Interviewer: How does a binder grip a surface where acidic side chains, which like to stay in water, lie beside nonpolar ones? That is the problem at this site on the cobalamin biosynthesis protein CbiX from Leucothrix.

The target sequence is: MKSLLLVAHGSRRESSNDAVKQLVTKLRHQLAGSGFDEITHAFLELTTPSIEDGVSILVDAGSIDIVVMPYFLAPGIHVVDDLPELIDVARTTYPSVNFTVTPHLGEVDGMVSLILQSAGATA

The starting 73-residue minibinder is: QSEAAVRRALRVLRTALRSVRIVAGQGRSPANDAQLRRFLEIAERSFRRDAPDDPRARRVFERVEREVRRALQ

Designer: All the structures and outcomes here are model predictions, not measurements. The binder's first two helices face the site. Each mutant builds on the working design, the best so far, and is compared with it. Mutated residues are the binder's, and the partners they touch are the target's.

Interviewer: What happens with Arg18Lys and Gln35Asn?

Designer: Arg18, on helix 1, forms salt bridges with Glu52 and Asp53, while Gln35, on helix 2, hydrogen-bonds to the backbone of Thr92 and Thr93. Predicted binding is reduced. No reliable pose emerges; perhaps the shorter side chains cannot reach.

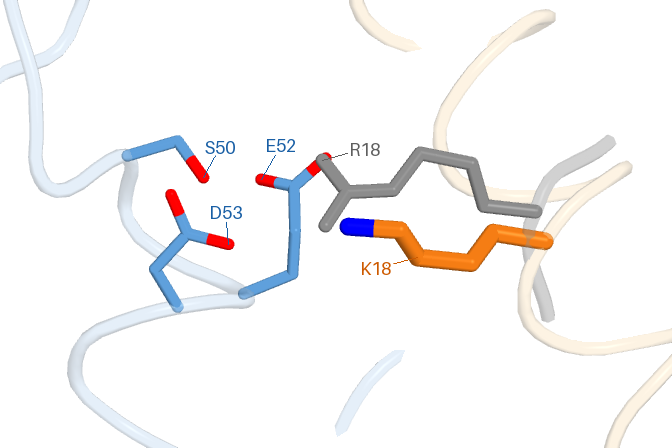
Arg18Lys near target Ser50, Glu52 and Asp53, with the old side chain gray, the new orange and target residues blue. Each close-up shows one of several predicted models, with close polar atoms joined by dashes; the text follows the consensus of the predictions, so the two can differ.

Interviewer: And Thr15Ala with Ile42Met?

Designer: Thr15, on helix 1, rests against Glu52, Leu86 and Val89; Ile42, on helix 2, against Asp88 and Val89. Predicted affinity rises sharply, and both mutations are kept. Ala15 retains Glu52, Met42 retains both partners, and binder Ser19 and Ile22 settle against Thr93. The helices may seat better, though neither mutation can take sole credit.

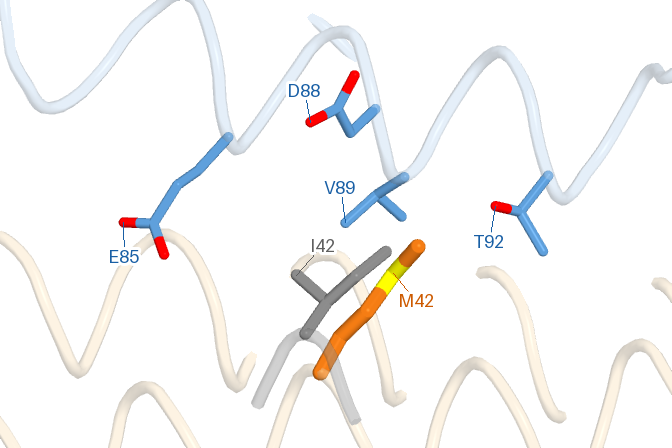
Ile42Met with target Glu85, Asp88, Val89 and Thr92.

Interviewer: What about Arg11Asn and Ala15Asp?

Designer: Arg11, on helix 1, bridges Glu45 and Asp82, and Ala15 touches Glu52. The modelled interaction gets much weaker, with no dependable pose. Removing a positive charge and adding a negative one probably suits this acidic patch poorly.

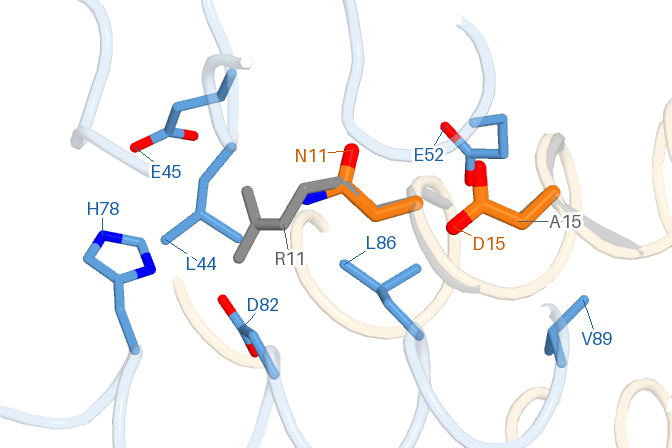
Arg11Asn and Ala15Asp overlaid on the earlier pose, near target Glu45, Glu52 and Asp82.

Interviewer: How do Gln35Ser and Ser46His fare?

Designer: Gln35 bonds to the Thr92 and Thr93 backbone; Ser46, on helix 2, grazes Glu85. This mutant scores far below the working design. Ser35 reaches only Thr92. His46 hydrogen-bonds to Glu85, but binder Val12 and Arg49 lose that residue, so histidine may displace more useful partners.

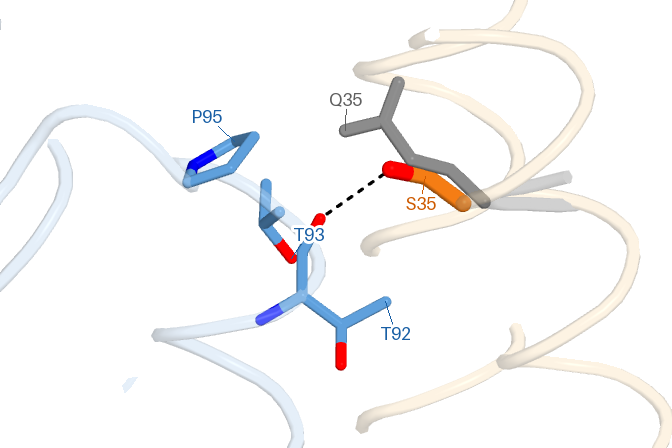
Gln35Ser beside target Thr92, Thr93 and Pro95.

Interviewer: And Arg18Lys with Phe39His?

Designer: Arg18 pairs with Asp53, and Phe39, on helix 2, covers Val89, Thr92 and Thr93. Predicted binding is much weaker. The placement is uncertain, but polar histidine may cover that patch poorly, and lysine may contribute too.

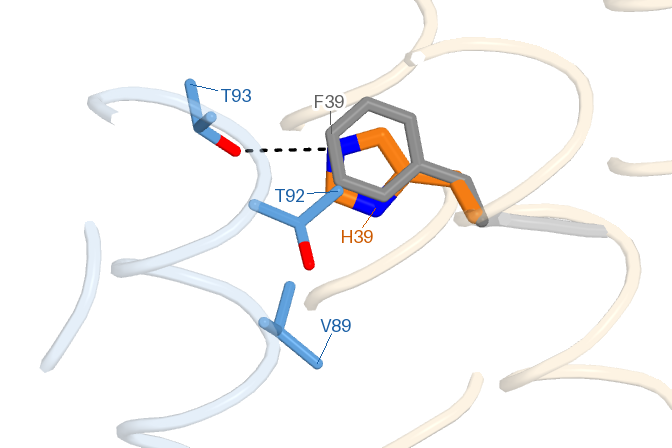
Phe39His with target Val89, Thr92 and Thr93.

Interviewer: What do Arg11His and Gln35His do?

Designer: The original residues hold Glu45 and Asp82, and the Thr92 and Thr93 backbone, respectively. Predicted affinity falls steeply, leaving no trustworthy pose. Histidine, short and mostly neutral, probably cannot replace arginine's salt bridges.

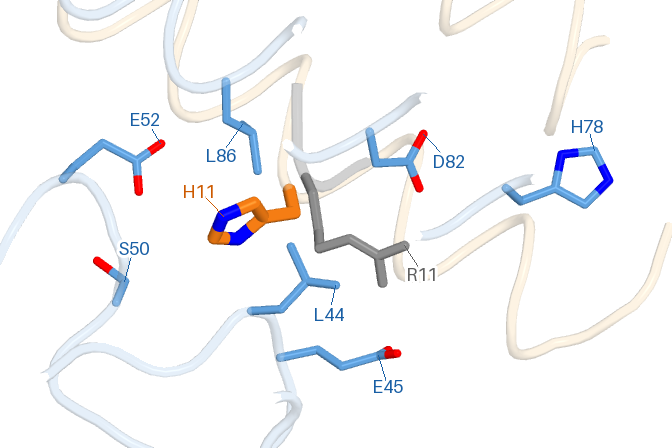
Arg11His near target Glu45, His78 and Asp82.

Interviewer: And Val12Ser with Ala16Ser?

Designer: On helix 1, Val12 leans on Glu85 and Ala16 just brushes Val89. Predicted binding is greatly reduced, and the binder finds no clear position. Partly burying hydroxyl groups may cost more in lost hydration than it returns.

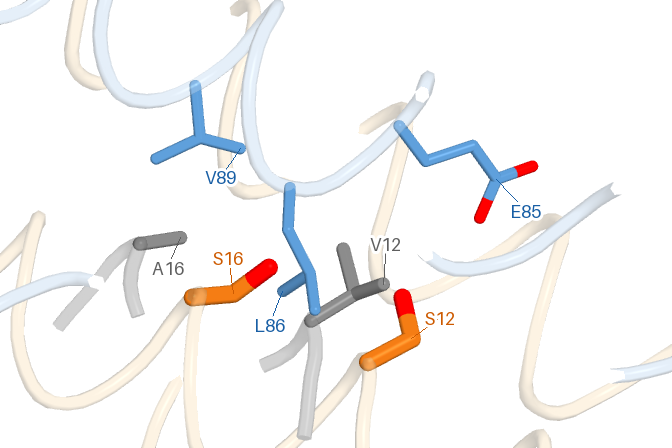
Val12Ser and Ala16Ser with target Glu85, Leu86 and Val89.

Interviewer: What about Arg18Gln and Gln35Arg?

Designer: Arg18 lies against Glu52 and Asp53, and Gln35 bonds to the backbone at Thr92 and Thr93. Predicted binding is improved, so both mutations join the working design. Gln18 keeps Glu52 and hydrogen-bonds to Asp53. Arg35 preserves the backbone bonds and adds packing against Thr92 and Pro95, which may explain the gain.

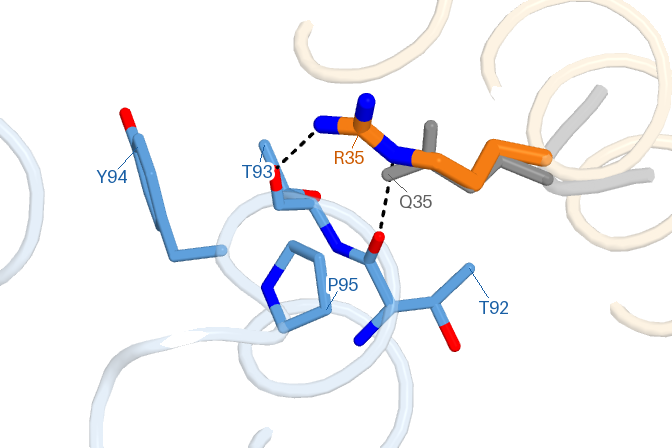
Gln35Arg with target Thr92, Thr93, Tyr94 and Pro95.

Interviewer: How about Ala4Asp and Arg11Tyr?

Designer: Ala4, early in helix 1, skims His78, while Arg11 bridges Glu45 and Asp82. The modelled interaction gets far weaker. The binder shifts: Asp4 pairs with the target's Arg12, Tyr11 meets Leu86, and binder Arg7 loses Glu45. The new contacts apparently cannot replace the old charge network.

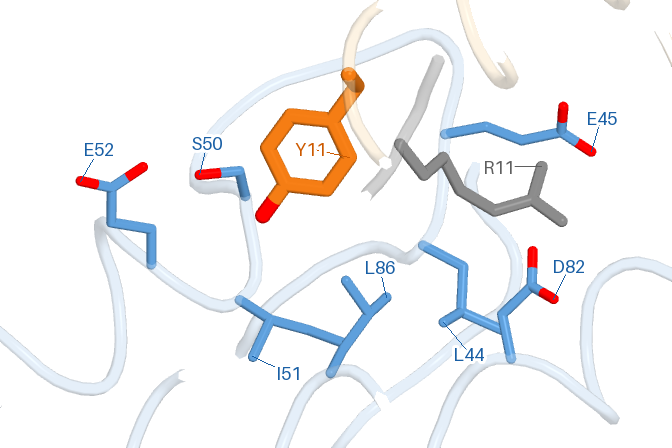
Arg11Tyr near target Glu45, Asp82 and Leu86.

Interviewer: And Ala15Tyr with Arg38Ser?

Designer: Ala15 lightly touches Glu52, Leu86 and Val89; Arg38, on helix 2, rests on Thr92. Predicted binding is essentially unchanged, and neither mutation is kept. Tyr15 packs against alanine's neighbours plus Ala90, while Ser38 nearly loses Thr92. A gain and a loss may cancel.

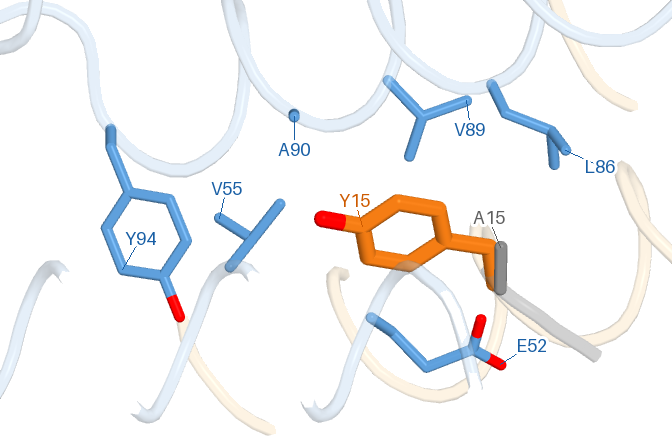
Ala15Tyr among target Glu52, Leu86, Val89 and Ala90.

Interviewer: What comes of Ser19Gly and Phe39Leu?

Designer: Ser19, on helix 1, hydrogen-bonds to Thr93, and Phe39 covers Val89, Thr92 and Thr93. Predicted affinity rises, and both are carried forward. Gly19 hardly meets Thr93 and Leu39 keeps only Thr92, but binder Ile22 gains Tyr94. Smaller residues may let this end sit closer.

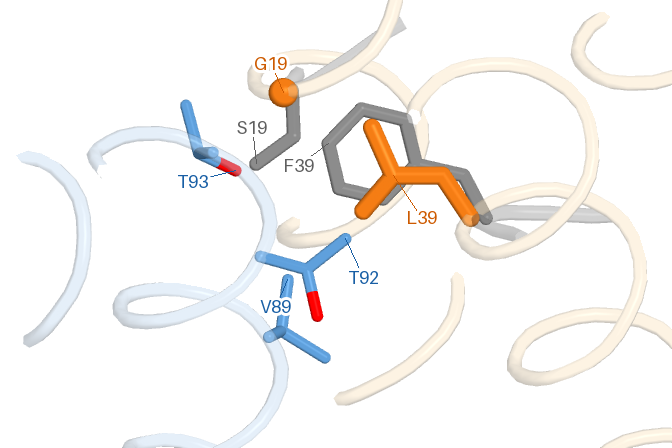
Phe39Leu and Ser19Gly with target Val89, Thr92 and Thr93.

Interviewer: And Met42Arg with Arg56Glu?

Designer: Met42 lies on Asp88 and Val89; Arg56, on helix 3, has no lasting target contact. The mutant scores below the working design. Arg42 keeps both partners and hydrogen-bonds to Thr92, but binder Arg38 loses Thr92 and Gln18 loses its bond to Asp53. The neighbouring arginines may compete, though the distant charge reversal could also matter.

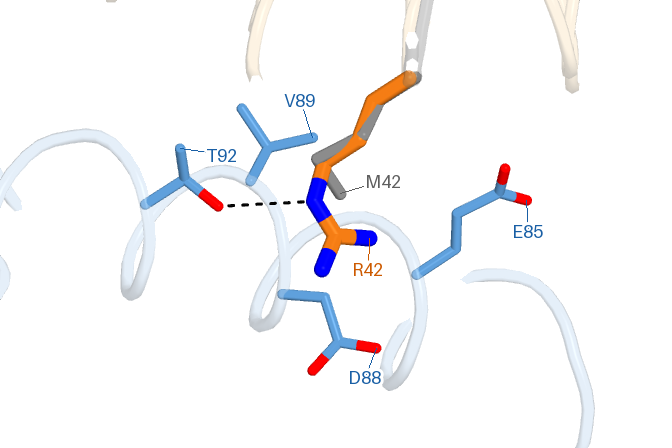
Met42Arg with target Asp88, Val89 and Thr92.

Interviewer: What about Arg14Lys and Arg38Gln?

Designer: Arg14, on helix 1, grazes Glu52, and Arg38 touches Thr92. Predicted affinity holds about level, so the working design stays. Both replacements keep those contacts, although binder Gln18 loses its Asp53 bond. Neither position seems to require arginine.

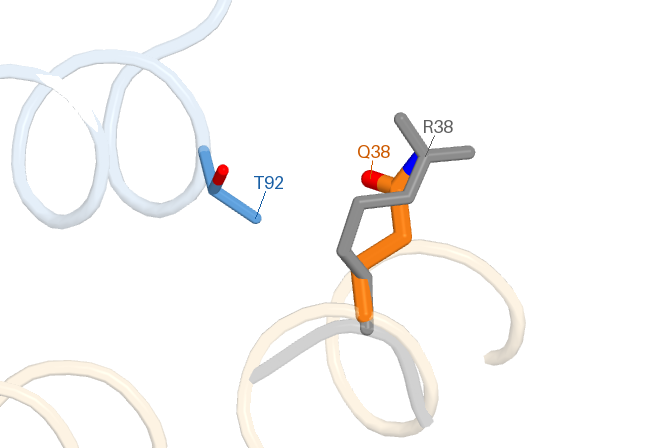
Arg38Gln beside target Thr92.

Interviewer: How do Ala15Asp and Met42Ile fare?

Designer: Ala15 contacts Glu52; Met42 contacts Asp88 and Val89. Predicted binding is far weaker. Ile42 keeps those partners, but Asp15 puts a negative charge beside Glu52. Repulsion is a likely cause, despite added contacts elsewhere, and losing methionine may contribute.

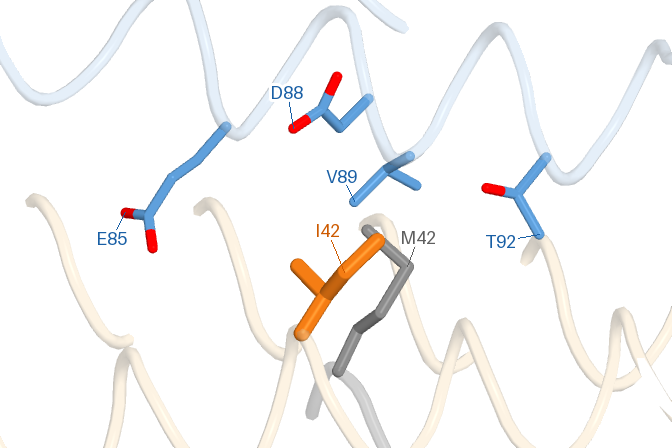
Met42Ile with target Glu85, Asp88 and Val89.

Interviewer: And Val12Ala with Ile22Val?

Designer: Val12 touches Glu85, and Ile22, late in helix 1, touches Thr93 and Tyr94. The modelled interaction is about as strong as before, and neither is adopted. Both smaller residues keep their partners, suggesting that nonpolar trimming is tolerated here.

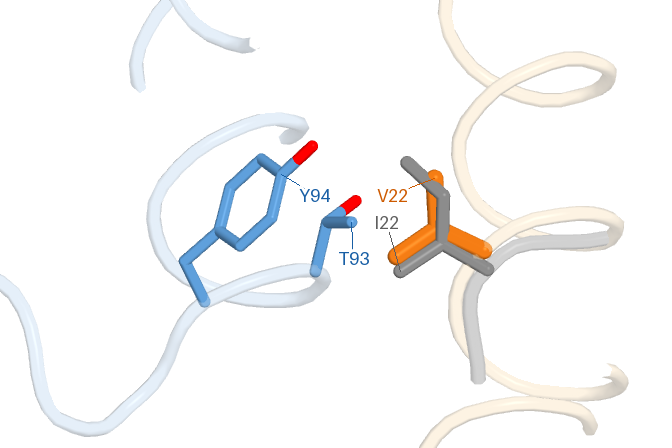
Ile22Val beside target Thr93 and Tyr94.

Interviewer: What do Arg11Met and Gly19Gln do?

Designer: Arg11 pairs with Glu45 and Asp82, while Gly19 sits at the edge of Thr93. Predicted affinity falls a long way, with no settled pose. Methionine offers length without charge, and glutamine may crowd a close approach.

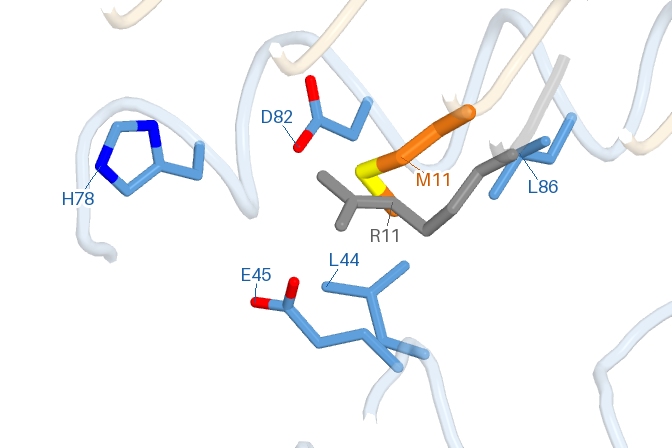
Arg11Met near target Leu44, Glu45 and Asp82.

Interviewer: And Arg11Asp with Gln18Met?

Designer: Arg11 holds the same acidic pair; Gln18 touches Glu52 and bonds to Asp53. This scores far below the working design. The pose is unreliable, but aspartate probably repels the acids, and methionine cannot donate glutamine's hydrogen bond.

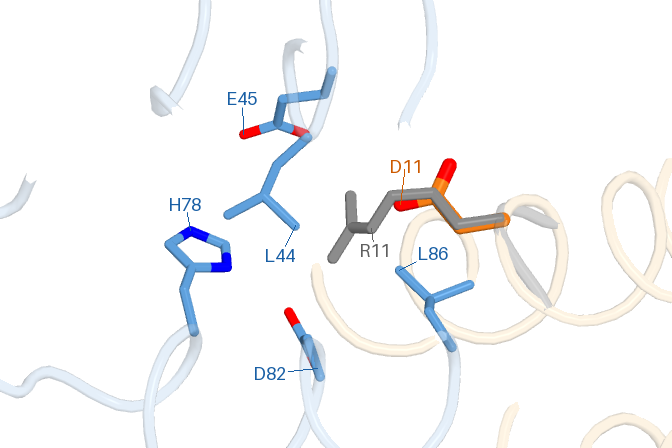
Arg11Asp overlaid on the earlier pose, near target Glu45 and Asp82.

Interviewer: How about Arg8Lys and Ala15Val?

Designer: Arg8, on helix 1, forms a salt bridge with Asp82, and Ala15 meets Glu52. Predicted binding is reduced. Lys8 bridges to Glu85 instead, Val15 adds Leu86 and Val89, and binder Gln18 loses its Asp53 bond. The redirected charge or valine's branching near the backbone may be responsible; bulk alone seems unlikely, given the tyrosine mutant at 15.

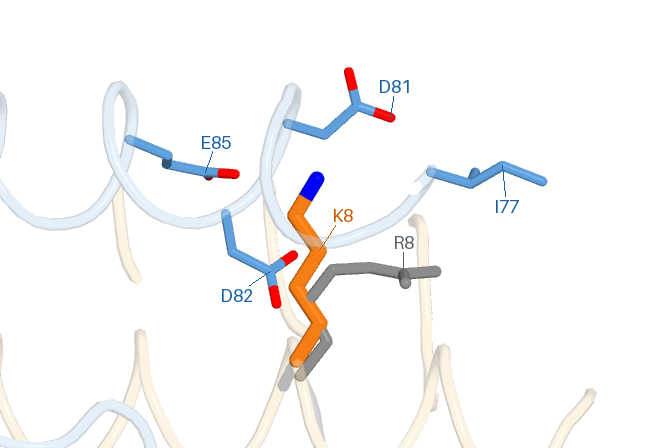
Arg8Lys with target Asp81, Asp82 and Glu85.

Interviewer: What happens with Arg11Leu and Leu39Glu?

Designer: Arg11 bridges Glu45 and Asp82, and Leu39 rests on Thr92. The modelled interaction gets much weaker, without a convincing pose. Leucine cannot form salt bridges, and glutamate probably fits poorly against a partly nonpolar patch on an acidic helix.

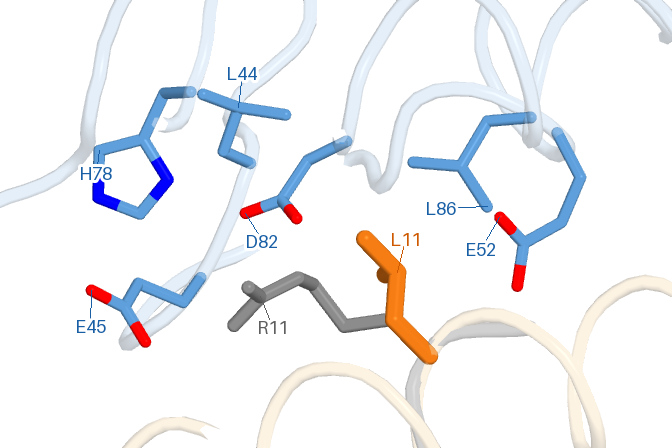
Arg11Leu overlaid on the earlier pose, near target Glu45, Asp82 and Leu86.

Interviewer: Which design comes out best overall?

Designer: The one carrying Thr15Ala, Arg18Gln, Ser19Gly, Gln35Arg, Phe39Leu and Ile42Met. Its predicted binding is far stronger than the starting design's, and its interface is modelled with confidence.

Its sequence is: QSEAAVRRALRVLRAALQGVRIVAGQGRSPANDARLRRLLEMAERSFRRDAPDDPRARRVFERVEREVRRALQ

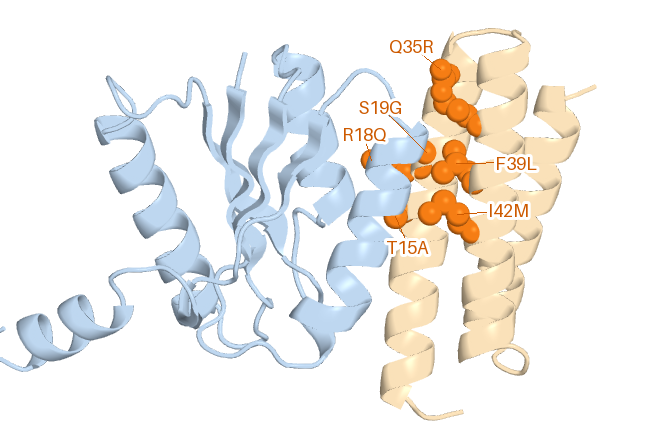
The final complex, with the target pale blue, the binder pale orange and side chains that differ from the start as orange spheres.

Interviewer: So what does this target want from a binder?

Designer: The predictions favor positive charge facing the target's Glu45, Asp82 and Glu85, supplied by binder arginines 7, 8, 11 and 49. Arg11 looks central: every mutant replacing it scores far lower, although each also carries another mutation.

Elsewhere on the binder, they favor nonpolar residues at 12 and 22, alanine at 15 together with methionine at 42, and glycine at 19 together with leucine at 39. Glutamine suits 18 when paired with arginine at 35, which reaches the target's Pro95. Position 38 seems permissive.

They argue against acids at 11 or 15, serines at both 12 and 16, polar residues at 39 and shorter side chains at 35, with the caution that all these lessons come from paired mutations.